# Redesigning a Two-Helix Binder for a Recombinase Domain

## The target and its site

The target is a resolvase/invertase-type recombinase catalytic domain from Clostridium, a member of a family of enzymes that cut and rejoin DNA. The structures and the binding outcomes below are all computer predictions; nothing here was measured in a lab.

Target sequence: MRFFETLQDKKVALYVRKEKGEEITTSGYGRLQWIEDDIKEHVAEIDIFIDEHEDVSNLYKVIKMANECRIEAIVLWTIDDIDLSLIKELIEVCSVREVELISFWEHIIPVKELINNFN

The site combines two kinds of surface. One is greasy, built from I79, L84, I87, I91 and L114. The other is a loop running from F104 to P110, where aromatic and charged residues sit side by side, with D80 and T78 close by. The binder is a 63-residue minibinder that lays two helices across this site.

Starting binder sequence: SNEEKERELEKLEKQQDEKKAQLLQVLKKFVNGEISDDEYVKESKKVRGELEELFEMYREVAQ

Predicted structure:
Amino acid sequence: MRFFETLQDKKVALYVRKEKGEEITTSGYGRLQWIEDDIKEHVAEIDIFIDEHEDVSNLYKVIKMANECRIEAIVLWTIDDIDLSLIKELIEVCSVREVELISFWEHIIPVKELINNFN
Amino acid sequence: SNEEKERELEKLEKQQDEKKAQLLQVLKKFVNGEISDDEYVKESKKVRGELEELFEMYREVAQ
């Protein structure tokens, strides 16, 4: 799916964690190649945040930026890059602050529909 | 033929969409506390593995 045009006028943060060896497809396509081939070529003003293995420092920063209404969209490789302890908070913040959550694998993540208590 | 190739690609895309919907349902259960961390990891890994197989099949047909 092509979402680059929907991002042109938005403040966007991209978040990924570093790939583990078993996560690269047999074709060798993964997070870093996606960023170089698709993101950088089509989205000039996207802030890219990458966490090392076991690190959530940049994830906290992106969630904080969303909660402070400093960004309008978060782009992921997959929701699985988000530490389990923070997935619910990320989705809630995006729902409450109307921040779009989009990933390569899941496409548009319907944050308002994922939480039963949300209207 | 190109027509057969395009039909196979469309079939694989529909299967991918079904697996993505399954992933979102697993995520929904997790965020609402209906399944544990371990259950989420196990189920999401299973569905994602199937999605990755479909992705590779799509790339092989598209070549």

In the starting model, L27, F30 and V31 on the binder's helix 1 cover the greasy patch, while K20 reaches the target's H107. On helix 2, R48 meets D80 and E106, and L51 and F55 rest against W105. Each step below modifies the best design so far.

## Step 1: E10A/R48K

Problem: E10, on helix 1, has no steady contact with the target. R48, on helix 2, hydrogen-bonds to T78 and forms salt bridges with D80 and E106. Rate E10A/R48K as a modification to the binder's binding.

Solution: Beneficial, most likely; the model predicts better binding, and both substitutions are carried forward. K48 keeps the bond to T78 and the salt bridge with D80, loses the one with E106, and now lies against W105. Lysine preserves the positive charge this acidic spot seems to suit, but the pair was tested together, so the gain can't be assigned to either one.

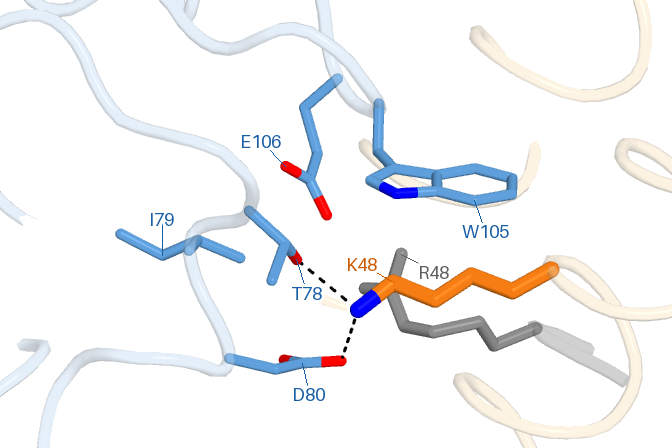
Close-up of R48K near the target's T78, D80, W105 and E106, with the old side chain gray, the new one orange and the target's residues blue. These views use one predicted model apiece and draw its polar contacts as dashes; only those that persist from model to model count as bonds in the text.

## Step 2: L24H/S44W

Problem: L24, on helix 1, sits against the target's I109 and P110. S44, on helix 2, hydrogen-bonds to D80. Give me a call on L24H/S44W: keep, cut, or indifferent?

Solution: Keep; binding is predicted to improve, and this pair becomes part of the best design so far. H24 still touches P110 and adds a hydrogen bond to the backbone of E106. W44 keeps its bond to D80 and also covers I79 and E106. Both new side chains can combine ring contacts with a polar bond, which probably suits a surface this mixed, though their shares can't be separated.

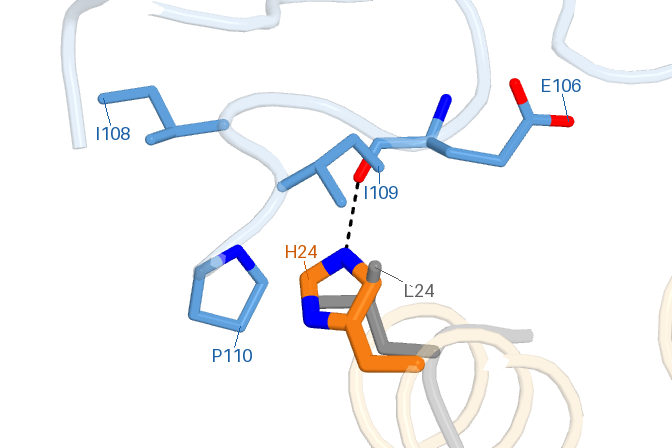
Close-up of L24H beside the target's E106, I108, I109 and P110.

## Step 3: K20R/K28G

Problem: Both lysines are on helix 1. K20 only grazes the target's W105, E106 and H107, while K28 rests against L114. Characterise the effect of K20R/K28G on binding to the target.

Solution: Favourable: binding is expected to improve, and both substitutions are kept. R20 now hydrogen-bonds to the backbone of W105 and sits firmly against E106 and H107. Its positive charge likely suits E106. G28 has almost no contact left with L114, so the contacts offer no reason for it to help.

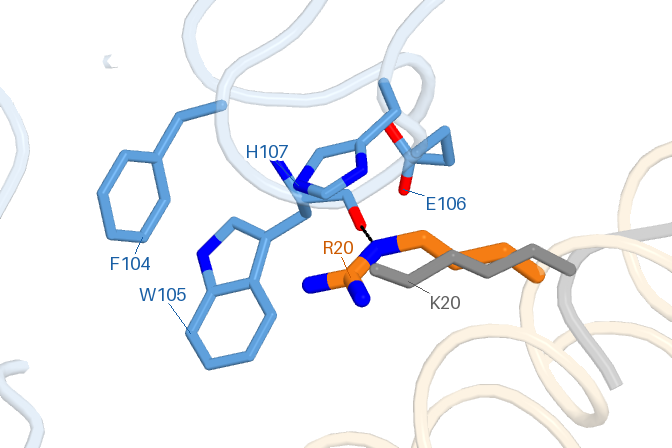
Close-up of K20R beside the target's F104, W105, E106 and H107.

## Step 4: Y40V/K48T

Problem: On helix 2, Y40 covers the target's L84 and I87. K48 bonds to T78, pairs with D80 and E106, and touches W105. How would you rate Y40V/K48T as a modification to the binder's binding?

Solution: Harmful, most likely, so the best design so far is unchanged. V40 still reaches L84 but not I87, and T48 has no steady contact at all. Threonine is short and uncharged, so it can't replace lysine's salt bridges; that is a likely part of the loss, with the smaller V40 perhaps adding to it.

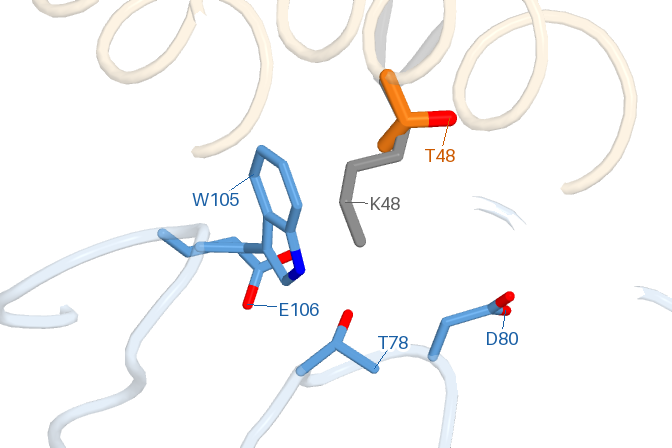
Close-up of K48T near the target's T78, D80, W105 and E106.

## Step 5: R20T/F55L

Problem: R20, on helix 1, bonds to the backbone of W105 and sits against E106 and H107. F55, on helix 2, covers the target's T26, F104 and W105. Keep, cut, or indifferent on R20T/F55L?

Solution: Cut; binding is predicted to worsen by a wide margin, and neither substitution is kept. T20 still touches E106 and H107 but loses the bond to W105, and L55 holds only W105. One substitution gives up a charge and the other an aromatic ring, so both may contribute.

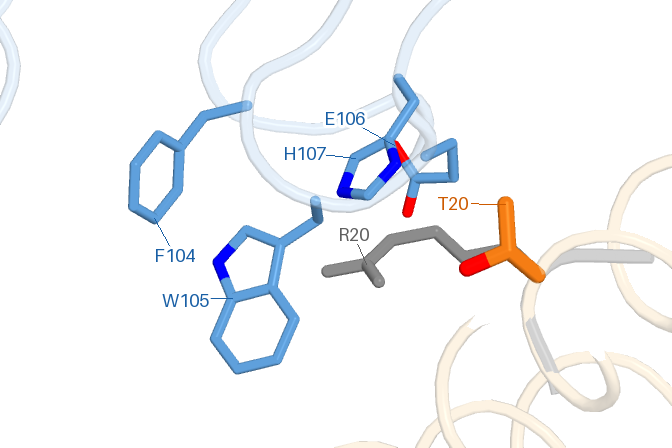
Close-up of R20T beside the target's F104, W105, E106 and H107.

## Step 6: E13D/L27Q

Problem: On helix 1, E13 forms a salt bridge with the target's R2, and L27 nestles against L114. What effect does E13D/L27Q have on binding to the target?

Solution: Unfavourable: binding is predicted to suffer, and the best design so far stands. D13, one carbon shorter, has no steady contact, and Q27 touches I91 instead of L114. Putting a polar side chain on a greasy patch is a plausible cause, although the lost salt bridge can't be excluded from this step alone.

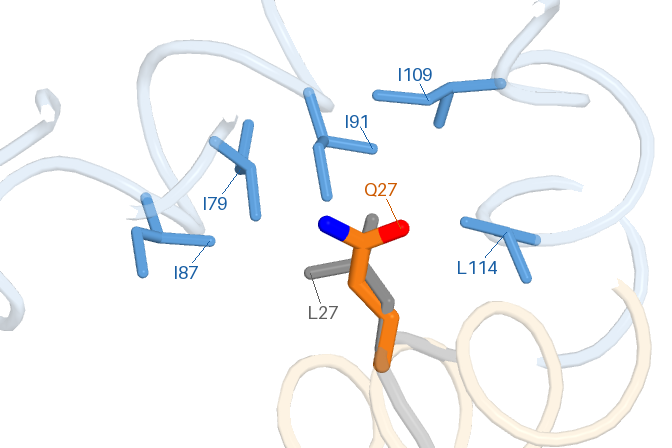
Close-up of L27Q among the target's I79, I87, I91, I109 and L114.

## Step 7: F30Y/E56R

Problem: F30, on helix 1, covers the target's L84, I87 and K88. E56, on helix 2, hydrogen-bonds to S27. Rate F30Y/E56R for its effect on the binder's binding.

Solution: Neutral, most likely, so the best design so far is not replaced. Y30 keeps all three of its predecessor's contacts, as its similar ring would allow. R56 has no steady contact, which suggests the bond to S27 is not essential.

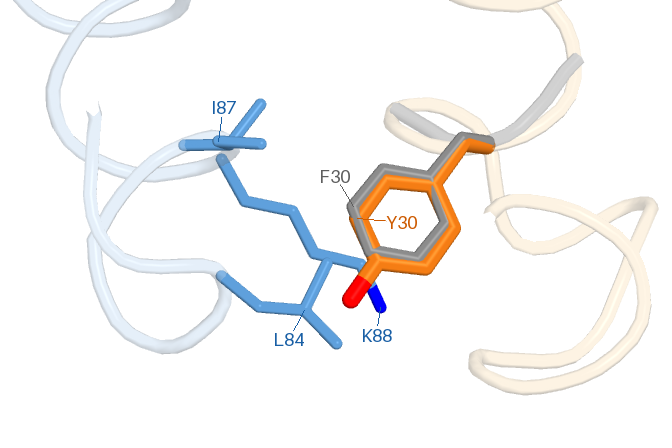
Close-up of F30Y beside the target's L84, I87 and K88.

## Step 8: E34V/W44N

Problem: E34, in the loop between the helices, has no steady target contact. W44, on helix 2, covers I79, D80 and E106 and bonds to D80. What is your call on E34V/W44N: keep, cut, or indifferent?

Solution: Indifferent; predicted binding is flat, and the best design so far carries on. N44 retains the bond to D80 but loses the wider coverage, while V34 picks up F118. The polar bond may be enough at position 44, or the new contact may offset a small loss.

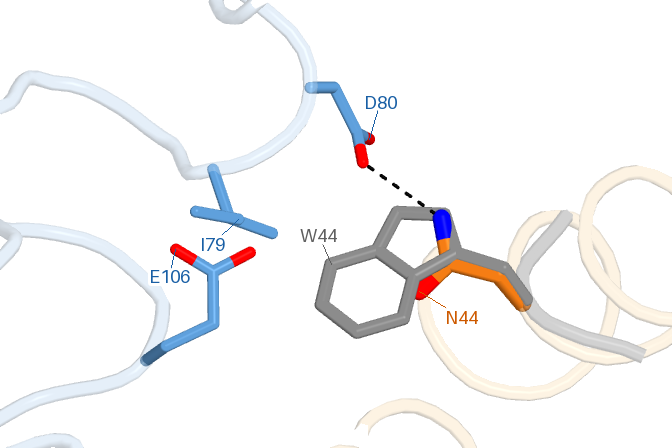
Close-up of W44N beside the target's I79, D80 and E106.

## Step 9: L23Y/E56N

Problem: L23, on helix 1, only brushes the target's E106. E56, on helix 2, bonds to S27. Characterise the effect of L23Y/E56N on binding to the target.

Solution: Unfavourable: binding is predicted to suffer badly, and the pair is dropped. Y23 gains contact with I79 and E106, yet W44 loses I79 and K48 loses its salt bridge with E106. N56 merely grazes T26 and S27. The bulkier ring at position 23 may be crowding its neighbours.

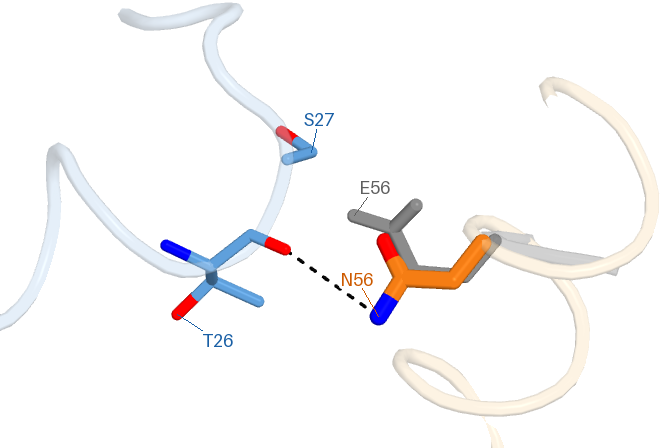
Close-up of E56N near the target's T26 and S27.

## Step 10: E13Q/D37P

Problem: E13, on helix 1, forms a salt bridge with the target's R2. D37, near the start of helix 2, rests against L84. Is E13Q/D37P likely to help or harm the binder's binding?

Solution: Neutral, most likely; the best design so far remains in place. Q13 is uncharged and loses the salt bridge, and P37 scarcely reaches L84. Neither contact appears to matter much, unless a gain from one substitution hides a loss from the other.

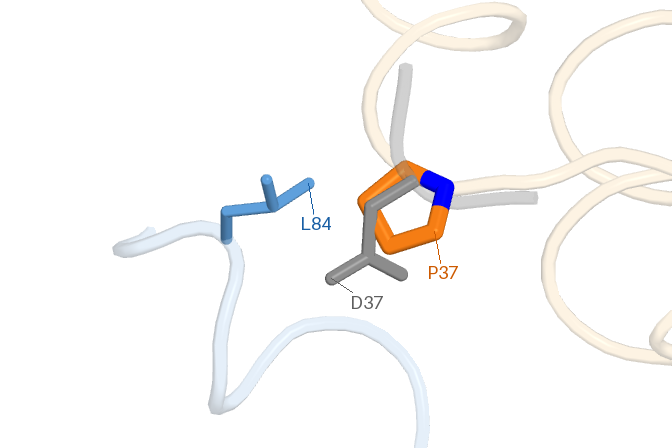
Close-up of D37P beside the target's L84.

## Step 11: V31I/E34R

Problem: V31, on helix 1, covers the target's K88, I91 and I115. E34, in the loop, has no steady contact. Give me a call on V31I/E34R: keep, cut, or indifferent?

Solution: Indifferent; binding is predicted to hold level, with no change to the best design so far. I31 stays on K88 and I91 but exchanges I115 for L114, and R34 just brushes F118. One greasy side chain replaces another of similar size, which fits the flat result.

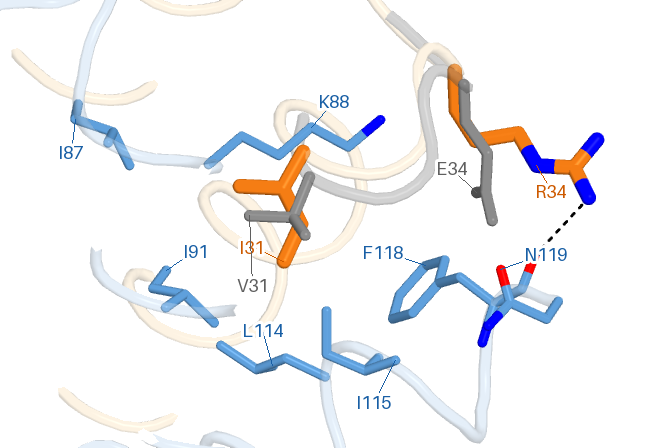
Close-up of V31I/E34R near the target's K88, I91, L114, I115 and F118.

## Step 12: D17Q/R59T

Problem: D17, on helix 1, lightly touches the target's H107. R59, on helix 2, lightly touches S27 and Y29. How does D17Q/R59T affect binding to the target?

Solution: Neutral: binding is predicted to be unaltered, and the best design so far is kept. Q17 now hydrogen-bonds to H107 and T59 to S27. These polar bonds lie at the edges of the site and seem to add little.

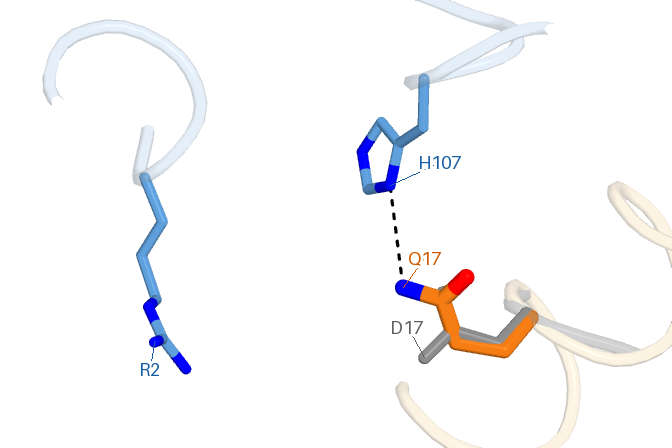
Close-up of D17Q near the target's R2 and H107.

## Step 13: L51I/E56D

Problem: Both residues are on helix 2. L51 sits against the target's W105, and E56 bonds to S27. Rate L51I/E56D as a modification to the binder's binding.

Solution: Harmful, most likely, so neither substitution is adopted. I51 still touches W105, while the shorter D56 loses S27. The contacts explain this poorly, since E56R lost the same bond in a pair that came out level.

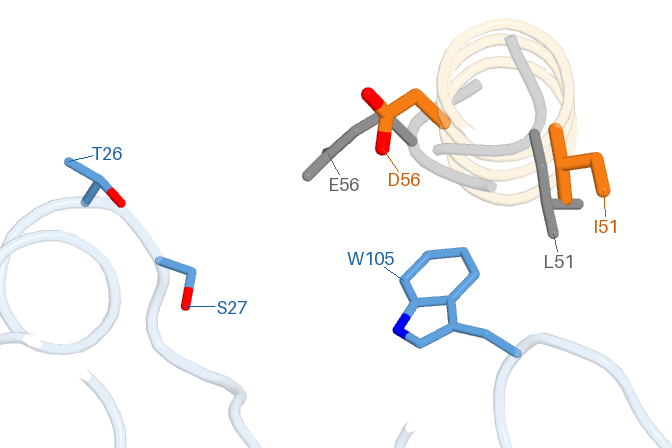
Close-up of L51I/E56D near the target's T26, S27 and W105.

## Step 14: E13Y/L23F

Problem: On helix 1, E13 pairs with the target's R2, and L23 only brushes E106. Would you keep E13Y/L23F, cut it, or call it indifferent?

Solution: Cut; binding is predicted to worsen greatly, and the best design so far holds. Y13 moves onto H107, and F23 covers I79 and E106, but K48 loses its salt bridge with E106. As with L23Y, a large ring at position 23 gains contacts of its own while a neighbour loses one, so crowding is again a reasonable guess.

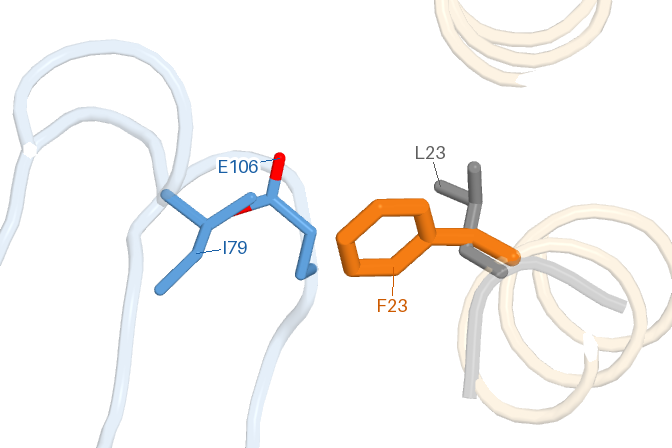
Close-up of L23F beside the target's I79 and E106.

## Step 15: K48N/E56W

Problem: On helix 2, K48 bonds to T78, pairs with D80 and E106, and touches W105. E56 bonds to S27. Characterise the effect of K48N/E56W on binding to the target.

Solution: Unfavourable: binding is predicted to suffer, and the pair is set aside. N48 keeps only a hydrogen bond to W105, and W56 barely reaches T25. Asparagine has no charge to offer D80 and E106, which probably accounts for some of the loss.

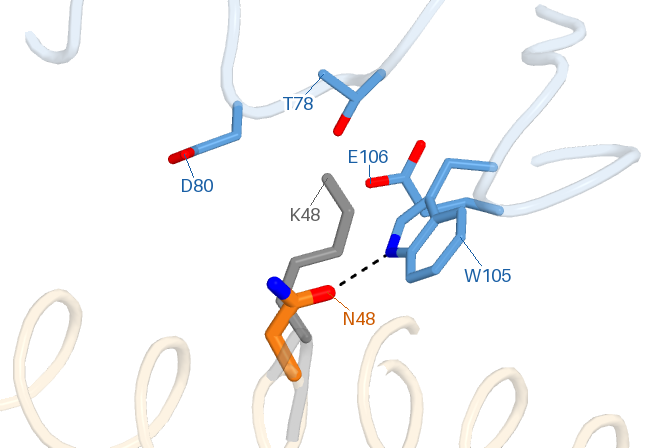
Close-up of K48N near the target's T78, D80, W105 and E106.

## Step 16: R20T/L27I

Problem: On helix 1, R20 bonds to the backbone of W105 and sits against E106 and H107, while L27 rests on L114. How do you rate R20T/L27I for the binder's binding?

Solution: Harmful, most likely, and the best design so far is unchanged. T20 again loses the bond to W105. I27 touches I79 and I91 as well as L114, so the loss more likely comes from giving up arginine's charge and reach.

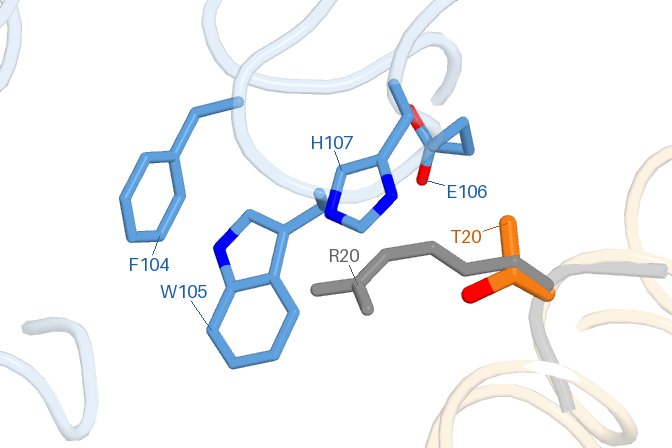
Close-up of R20T beside the target's F104, W105, E106 and H107.

## The best design overall

The best design is the one reached at step 3. It carries E10A/K20R/L24H/K28G/S44W/R48K and is predicted to bind far better than the start.

Final binder sequence: SNEEKERELAKLEKQQDEKRAQLHQVLGKFVNGEISDDEYVKEWKKVKGELEELFEMYREVAQ

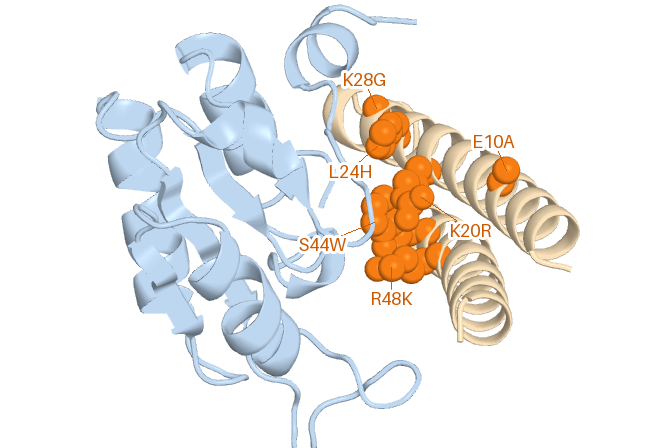
The whole final complex, with the target in pale blue, the binder in pale orange and the side chains that differ from the start as orange spheres.

## What this target wants from a binder

The predictions favor a long, positively charged side chain at two binder positions. At position 48 it faces the target's D80 and E106, and both short, uncharged replacements came out worse. At position 20, arginine reaches W105 and E106, and threonine lost both times. Every one of those tests included a second substitution, so the lesson is strong but not isolated.

The greasy patch around I79, I87, I91 and L114 favors greasy side chains at 27, 30 and 31. Leucine is the safest choice at 27, while tyrosine at 30 and isoleucine at 31 look acceptable. Along W105, L51 and F55 are best left alone, since changes there appeared only in losing pairs. Histidine at 24 arrived with a gain and was not varied again.

The clearest thing to avoid is a large aromatic ring at position 23, where both attempts were predicted to be far worse. Positions 13, 17, 34, 37 and 59 seem more forgiving, with at least one change at each leaving binding level. Position 44 tolerated asparagine, so tryptophan may not be essential there. Position 56 gave mixed results that its contact with S27 does not explain.